User: How can an antibody hold a site where exposed aromatic and aliphatic side chains lie among many carboxylates and several arginines? The target is a plasmid stabilization protein from an unclassified Devosia.

Target: MIVVQLTPAAVEDLADIARFIVVDSPSRAASFVQELVEACEGLADHPERFAMLDRYEHKALRRRPIGQYLIVYRILNSGVEVIRVLSAWQDLDDALDGL

Starting Fv: VH: QVQLVQSGAEVKKPGSSVKVSCKASGGNSNVNDISWVRQAPGQGLEWMGWIDSSMEMDNYAQKFQGRVIITADESSNTAYMELNSLKSEDTAVYYCAKAKKWRNKERGKTLPVGLDIWGQGTMVTVSS VL: DIVLTQTPLSLPVSLGDQASISCRSSQSVVHFLGVTFFHWYLQKPGQSPKLLIYKVSDRASGVPDRFSGSGSGTDFTLKISRVEAEDLGVYFCSQSKGPRVYTFGAGTKLELK

Model: It has to cover the nonpolar surface while finding partners for the polar groups it buries. Every structure and binding outcome here is computed rather than measured. Numbering is sequential along each chain, not by an antibody scheme. Binder residues carry VH or VL, and unlabelled residues are the target's. Each trial starts from the best design so far, the incumbent.

User: The first trial is VH Ser29→Ala/Asn32→Tyr/Ser54→Ala. In CDR-H1, VH Ser29 has no steady contact and VH Asn32 grazes Arg55; in CDR-H2, VH Ser54 rests against Arg55 and Leu92. Would this hurt the binder's grip?

Model: No, predicted binding holds steady, and the start remains the incumbent. All three positions behave as before, so the larger tyrosine apparently finds nothing extra to cover.

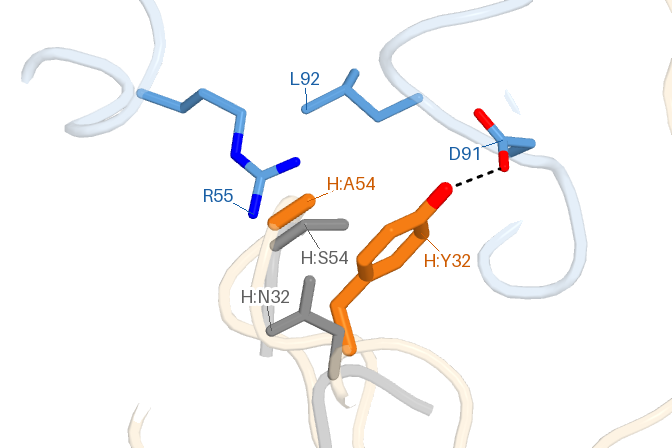
VH Asn32→Tyr/Ser54→Ala near Arg55, Asp91 and Leu92, with old side chains gray, new ones orange and target residues blue. These views use one predicted model apiece and draw its polar contacts as dashes; some don't hold up in repeat predictions, and the text doesn't count them.

User: In CDR-H3, VH Arg107 forms salt bridges with Glu12 and Asp16. VL Phe32 in CDR-L1 covers Asp16, Arg19 and Phe20, and VL Gly98 in CDR-L3 brushes Phe20. Tighter or looser after VH Arg107→Tyr/VL Phe32→Val/VL Gly98→Tyr?

Model: Far looser, by prediction. The variant cannot be placed reliably on the target, so no contacts explain the loss or single out a mutation.

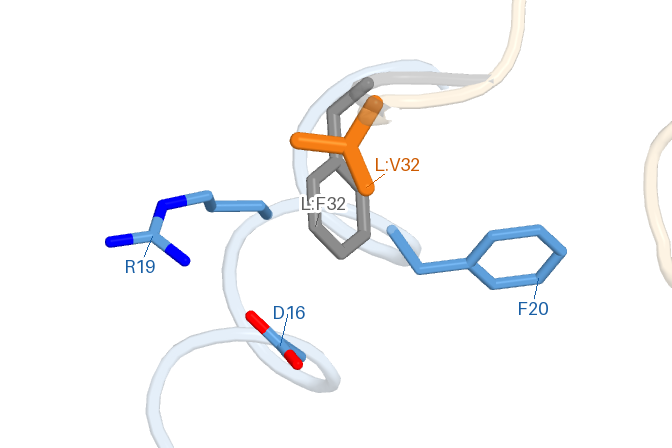
VL Phe32→Val laid onto the earlier pose, beside Asp16, Arg19 and Phe20.

User: VL Arg100 in CDR-L3 leans on Gln68. How does VL Arg100→Gly rank against the incumbent?

Model: They look equivalent in the model, so arginine stays. Glycine only skims Trp89, suggesting that the Gln68 contact is worth little in this design.

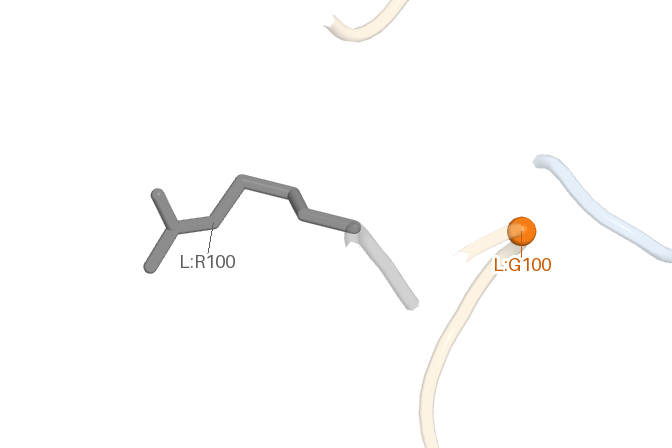
VL Arg100→Gly, with the old binder laid onto the new pose.

User: VH Pro112 in CDR-H3 sits against Trp89. Would VH Pro112→Phe be a gain or a loss?

Model: A large predicted gain, giving a new incumbent. Phenylalanine lies along Trp89, Gln90 and Asp91 and makes a backbone-to-backbone hydrogen bond with Trp89. Proline lacks an amide hydrogen, so both the new backbone chemistry and the broader side chain may help. VL His31 and VL Phe32 also reach Trp89, while VH Trp50 leaves it.

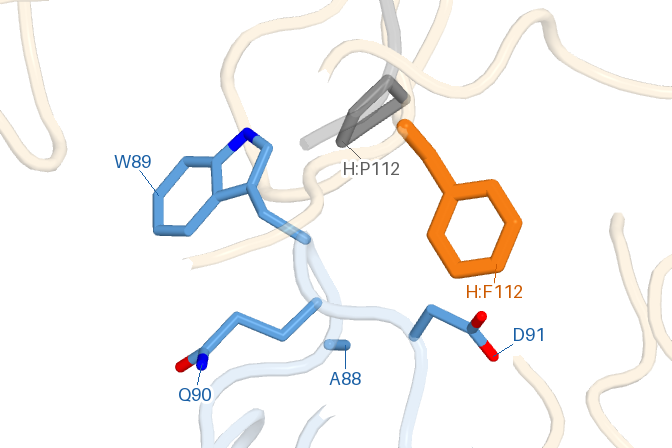
VH Pro112→Phe with Ala88, Trp89, Gln90 and Asp91.

User: VH Gly108 in CDR-H3 just reaches Asp94. Would VH Gly108→Ala weaken the grip?

Model: No, binding is expected to hold, and the incumbent stands. Alanine makes no lasting contact, and the loop seems to tolerate its methyl group.

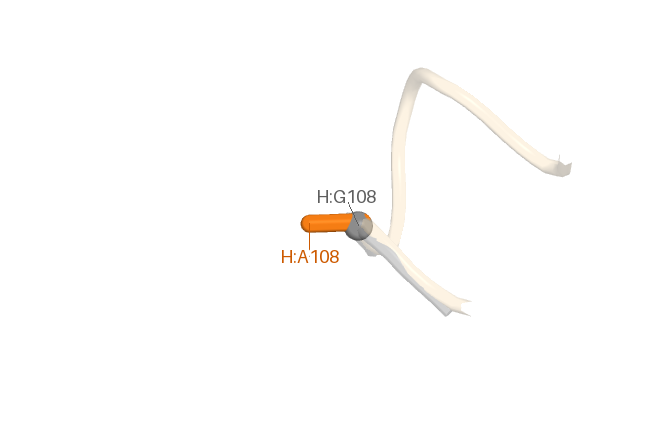
Close-up of VH Gly108→Ala.

User: Neighbouring VH Lys109 pairs with Asp13 and Asp16, close to the positive Arg84. Tighter or looser after VH Lys109→Arg?

Model: Neither, as modelled, so lysine stays. Arginine adds a salt bridge to Glu12 but is still near Arg84. One positive charge probably already collects what this patch offers.

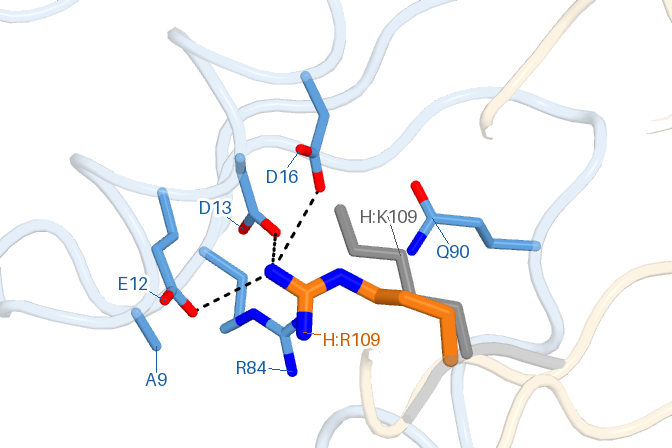
VH Lys109→Arg among Glu12, Asp13, Asp16 and Arg84.

User: VH Ser54 now hydrogen-bonds to Arg55 and Asp93 and touches Leu92. Which binds more strongly, VH Ser54→Pro or the incumbent?

Model: The variant is predicted to be stronger and takes over. Proline gives up those hydrogen bonds and nestles against Arg55 and Leu92. Alanine makes the same contacts in the first trial without evident benefit, so proline may help by stiffening the loop.

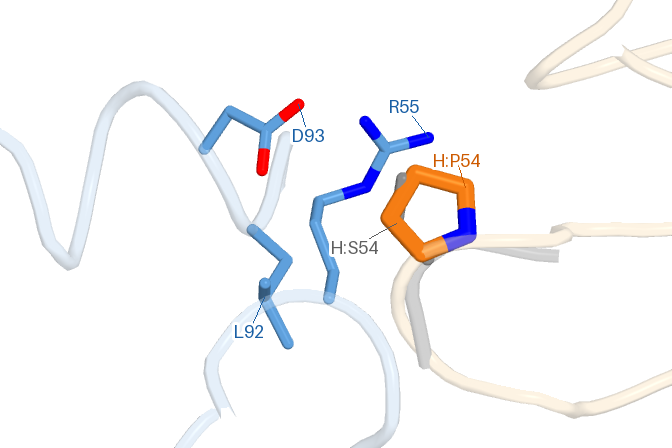
VH Ser54→Pro beside Arg55, Leu92 and Asp93.

User: VH Asn32 grazes Arg55 and Asp93. VL Phe37 in CDR-L1 rests on Trp89, which VL Ser96 in CDR-L3 hardly reaches. Is VH Asn32→Asp/VL Phe37→Tyr/VL Ser96→Ala a gain or a loss?

Model: A computed gain, and all three are carried forward. Aspartate forms a salt bridge with Arg55, despite nearby Asp93. Tyrosine keeps the Trp89 contact, joined by the alanine and VL Val30. Charge pairing, fuller burial of the indole or both could be responsible.

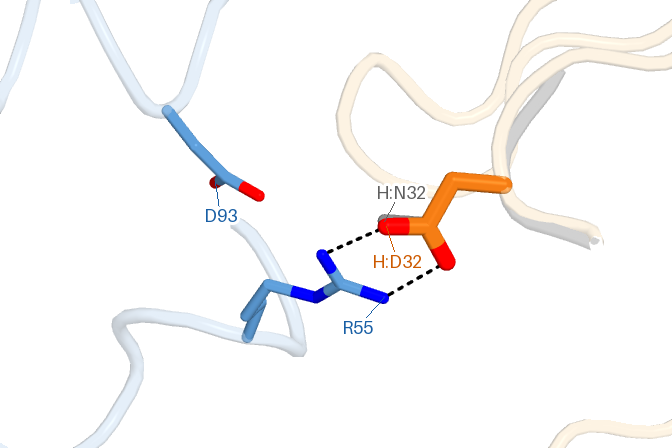
VH Asn32→Asp with Arg55 and Asp93.

User: VH Glu56 in CDR-H2 hydrogen-bonds to Asp54's backbone and contacts Arg63. VH Thr110 in CDR-H3 hydrogen-bonds to Asp91 and Asp94, and VL Phe32 now touches Phe20, Ser87 and Trp89. Tighter or looser after VH Glu56→Arg/VH Thr110→Arg/VL Phe32→Tyr?

Model: Looser, the model predicts. The arginines gain salt bridges to Asp54, Asp91 and Asp94, but the old side-chain hydrogen bonds disappear, VH Arg56 lies near positive Arg63, and the tyrosine misses Ser87. Together these costs may outweigh the new charge pairs.

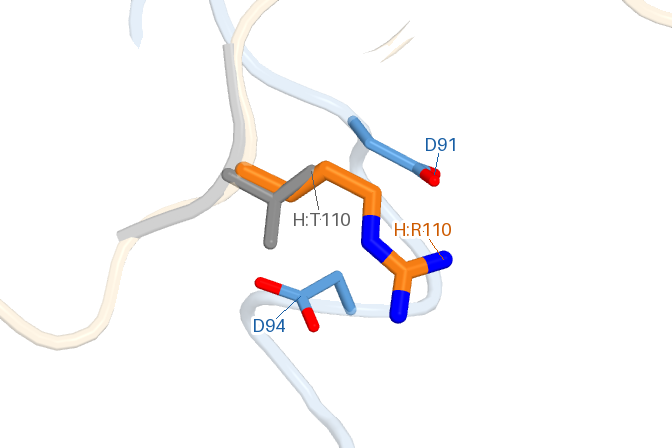
VH Thr110→Arg with Asp91 and Asp94.

User: VL Tyr37 touches Trp89, VL Pro99 spans Gln68, Ala88 and Trp89, and VL Arg100 now hydrogen-bonds to Ala88's backbone. Rank VL Tyr37→Arg/Pro99→Ile/Arg100→Ala against the incumbent.

Model: The incumbent is predicted to bind more strongly. The new arginine and alanine both touch Trp89, but isoleucine shifts to Gly67 and Gln68, and the Ala88 hydrogen bond goes. A poorer fit around this target loop is plausible, though no mutation is isolated.

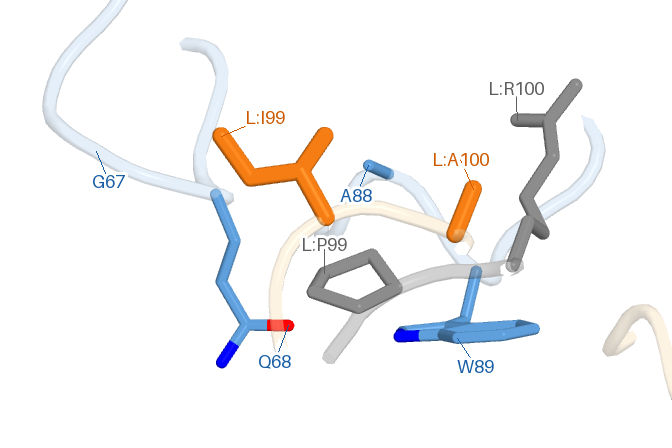
VL Pro99→Ile/Arg100→Ala near Gly67, Gln68, Ala88 and Trp89, with the old binder laid onto the new pose.

User: Would VL Arg100→Leu alone, replacing that partner of Ala88, hurt the grip?

Model: Yes, it weakens modelled binding. Leucine finds no stable contact, and its side chain cannot donate a hydrogen bond. Glycine is tolerated in the starting design, where that bond is absent, so the arginine's value seems to depend on its surroundings.

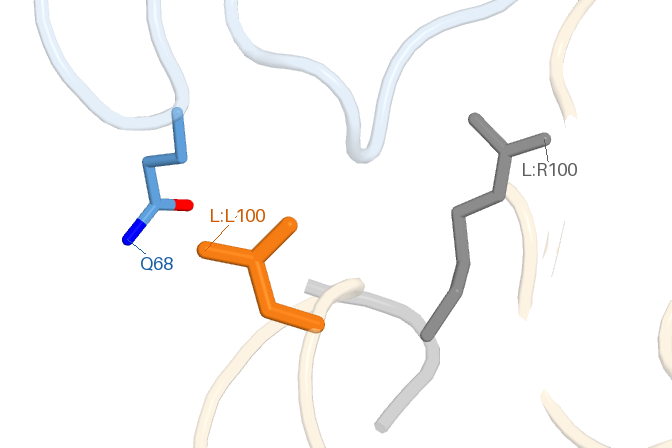
VL Arg100→Leu near Gln68, with the old binder laid onto the new pose.

User: VH Pro54 meets Arg55, Leu92 and Asp93, VL His31 skims Phe20, and VL Pro99 still spans Gln68, Ala88 and Trp89. Gain or loss for VH Pro54→Met/VL His31→Phe/VL Pro99→Ile?

Model: A predicted loss. Methionine drops Asp93, phenylalanine still only skims Phe20, and isoleucine adds Tyr69. These small shifts explain little; removing two prolines may leave the loops too flexible.

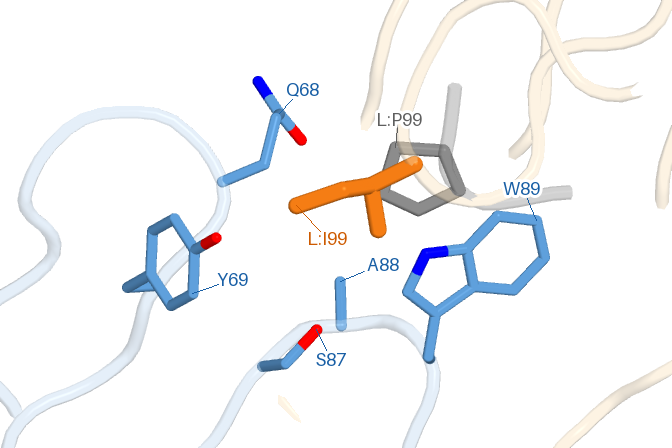
VL Pro99→Ile with Gln68, Tyr69, Ala88 and Trp89.

User: VH Arg107 bridges to Glu12 and Asp16, with Arg19 nearby. Tighter or looser after VH Arg107→Ser?

Model: Neither, really, in the prediction, and the incumbent stays. Serine loses both salt bridges. Their benefit may be offset by repulsion from Arg19 and the cost of stripping water from charges.

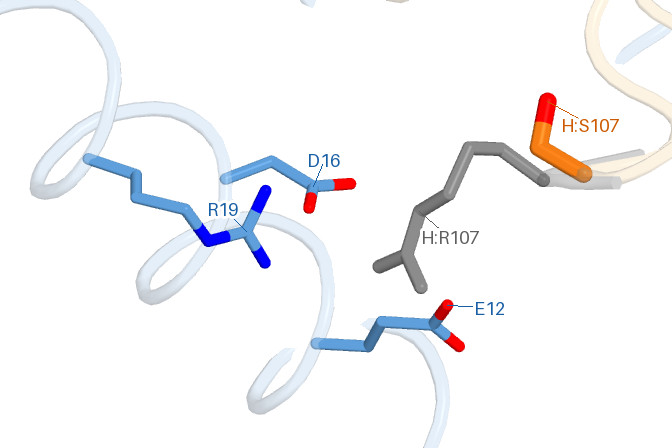
VH Arg107→Ser with Glu12, Asp16 and Arg19.

User: VH Asp32 pairs with Arg55, VH Phe112 bonds to Trp89's backbone and covers Gln90 and Asp91, and VL Gly98 brushes Trp89. How does VH Asp32→Gln/VH Phe112→Leu/VL Gly98→Tyr rank?

Model: The incumbent's computed binding is far stronger. Glutamine loses the salt bridge, leucine holds Trp89 and its backbone bond but leaves Gln90 and Asp91, and tyrosine merely grazes Asp24 and Trp89. Either loss could matter. Both trials containing VL Tyr98 fare very poorly, but neither isolates it.

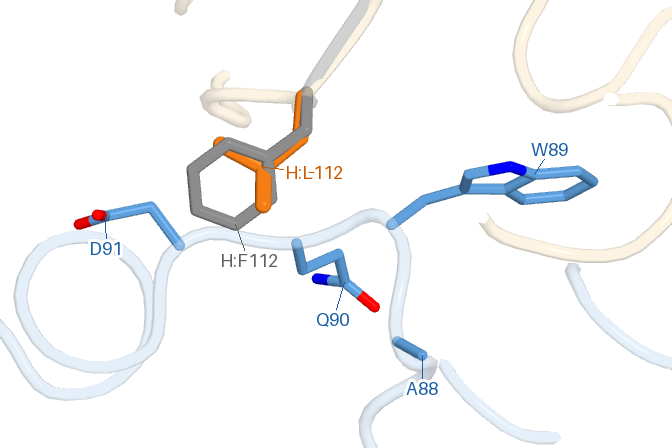
VH Phe112→Leu with Ala88, Trp89, Gln90 and Asp91.

User: VL Tyr37 lies against Trp89. Would VL Tyr37→Phe hurt binding?

Model: No, it is expected to hold steady, and tyrosine is retained. Phenylalanine also meets Trp89, so the hydroxyl looks dispensable. The earlier gain therefore probably owes more to VH Asp32, VL Ala96 or both.

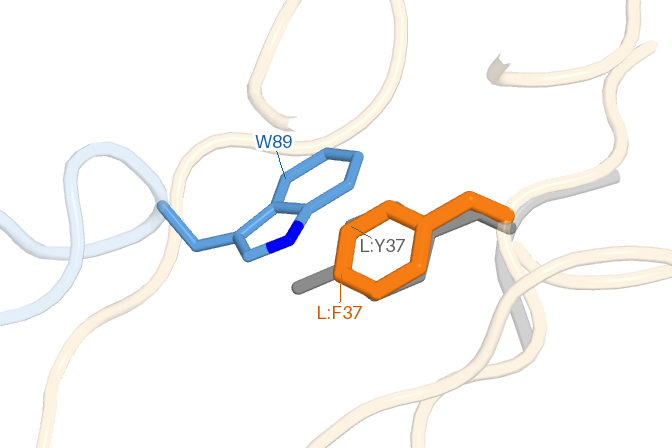
VL Tyr37→Phe beside Trp89.

User: VH Met55 in CDR-H2 fits among Leu70, Ala88 and Leu92, with a backbone hydrogen bond to Arg63. VH Thr110 holds Asp91 and Asp94, and VL Tyr37 touches Trp89. Tighter or looser after VH Met55→Trp/VH Thr110→His/VL Tyr37→Trp?

Model: Much looser, as predicted. VH Trp55 additionally reaches Leu86, Ser87 and Gln90, but both it and VH Glu56 lose their backbone bonds to Arg63. Histidine keeps the hydrogen bonds at its position, and VL Trp37 stays on Trp89. Extra bulk may displace CDR-H2, though all three mutations could contribute.

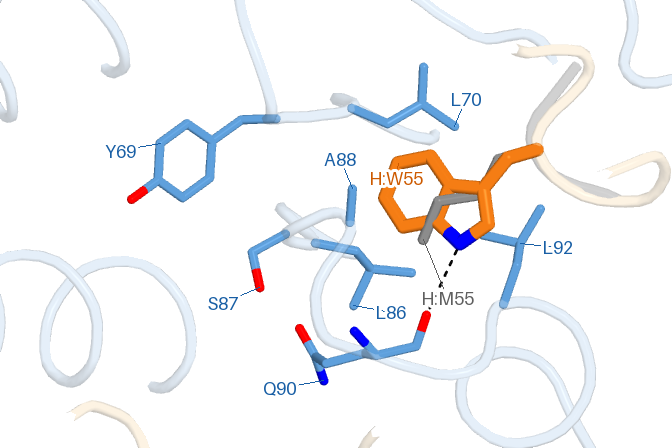
VH Met55→Trp amid Leu70, Leu86, Ser87, Ala88, Gln90 and Leu92.

User: VH Trp102 in CDR-H3 has no steady contact, VH Arg107 pairs with Glu12 and Asp16, and VL His31 grazes Phe20. Rank VH Trp102→Tyr/VH Arg107→Ser/VL His31→Glu against the incumbent.

Model: They look equivalent in the model, so nothing is carried forward. Tyrosine and serine make no stable contact, and glutamate only brushes Phe20. All three positions seem to contribute little.

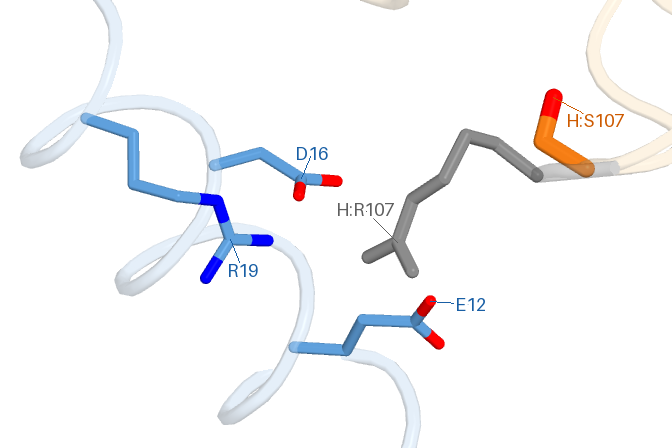
VH Arg107→Ser near Glu12, Asp16 and Arg19.

User: VH Leu111 in CDR-H3 presses on Trp89 and Gln90. Would VH Leu111→Glu be a gain or a loss?

Model: A predicted loss. Glutamate scarcely reaches either residue, probably because a carboxylate prefers water to the indole surface that leucine covers.

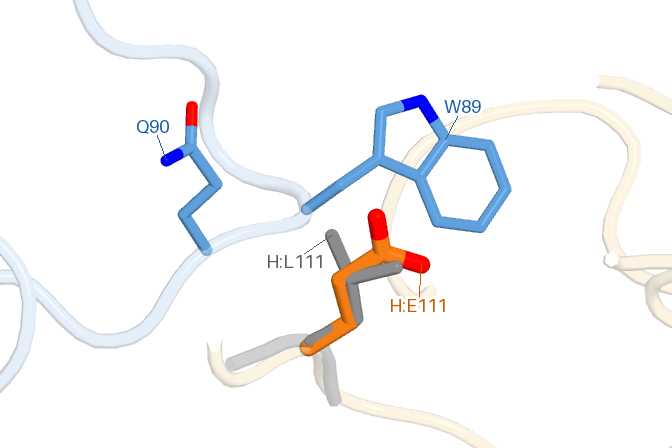
VH Leu111→Glu with Trp89 and Gln90.

User: Which design is best overall?

Model: The one carrying VH Asn32→Asp/Ser54→Pro/Pro112→Phe and VL Phe37→Tyr/Ser96→Ala. Its predicted binding is far better than the start's, and its interface is modelled with confidence.

Final Fv: VH: QVQLVQSGAEVKKPGSSVKVSCKASGGNSNVDDISWVRQAPGQGLEWMGWIDSPMEMDNYAQKFQGRVIITADESSNTAYMELNSLKSEDTAVYYCAKAKKWRNKERGKTLFVGLDIWGQGTMVTVSS VL: DIVLTQTPLSLPVSLGDQASISCRSSQSVVHFLGVTYFHWYLQKPGQSPKLLIYKVSDRASGVPDRFSGSGSGTDFTLKISRVEAEDLGVYFCSQAKGPRVYTFGAGTKLELK

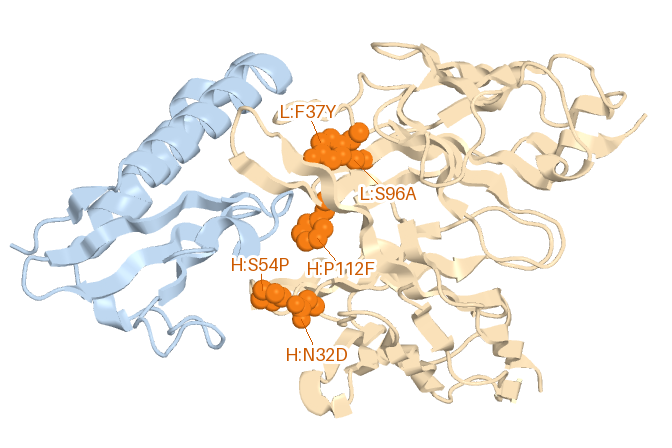
The final complex, with the target pale blue, the binder pale orange and side chains that differ from the start as orange spheres.

User: What does this target want from a binder?

Model: The predictions favor a close fit around the stretch from Ala88 to Asp94, especially Trp89. Single mutations give the clearest support to an aromatic ring with a free backbone amide at VH 112, nonpolar leucine at VH 111, rigid proline at VH 54, and arginine at VL 100 once it can reach Ala88's backbone.

Grouped mutations suggest, less firmly, an acid at VH 32 facing Arg55, small residues at VL 96 and VL 98, and proline at VL 99. They also support keeping VH Met55 and VL Phe32 for packing, and VH Glu56 and VH Thr110 for hydrogen bonds. Either phenylalanine or tyrosine serves at VL 37.

The predictions argue against an acid at VH 111 and, more tentatively, against bulk that disrupts the backbone bonds to Arg63. Adding or removing salt bridges to the helix bearing Glu12 and Asp16 changes little, so they favor packing and backbone hydrogen bonds near Trp89 over more charge pairs on that helix.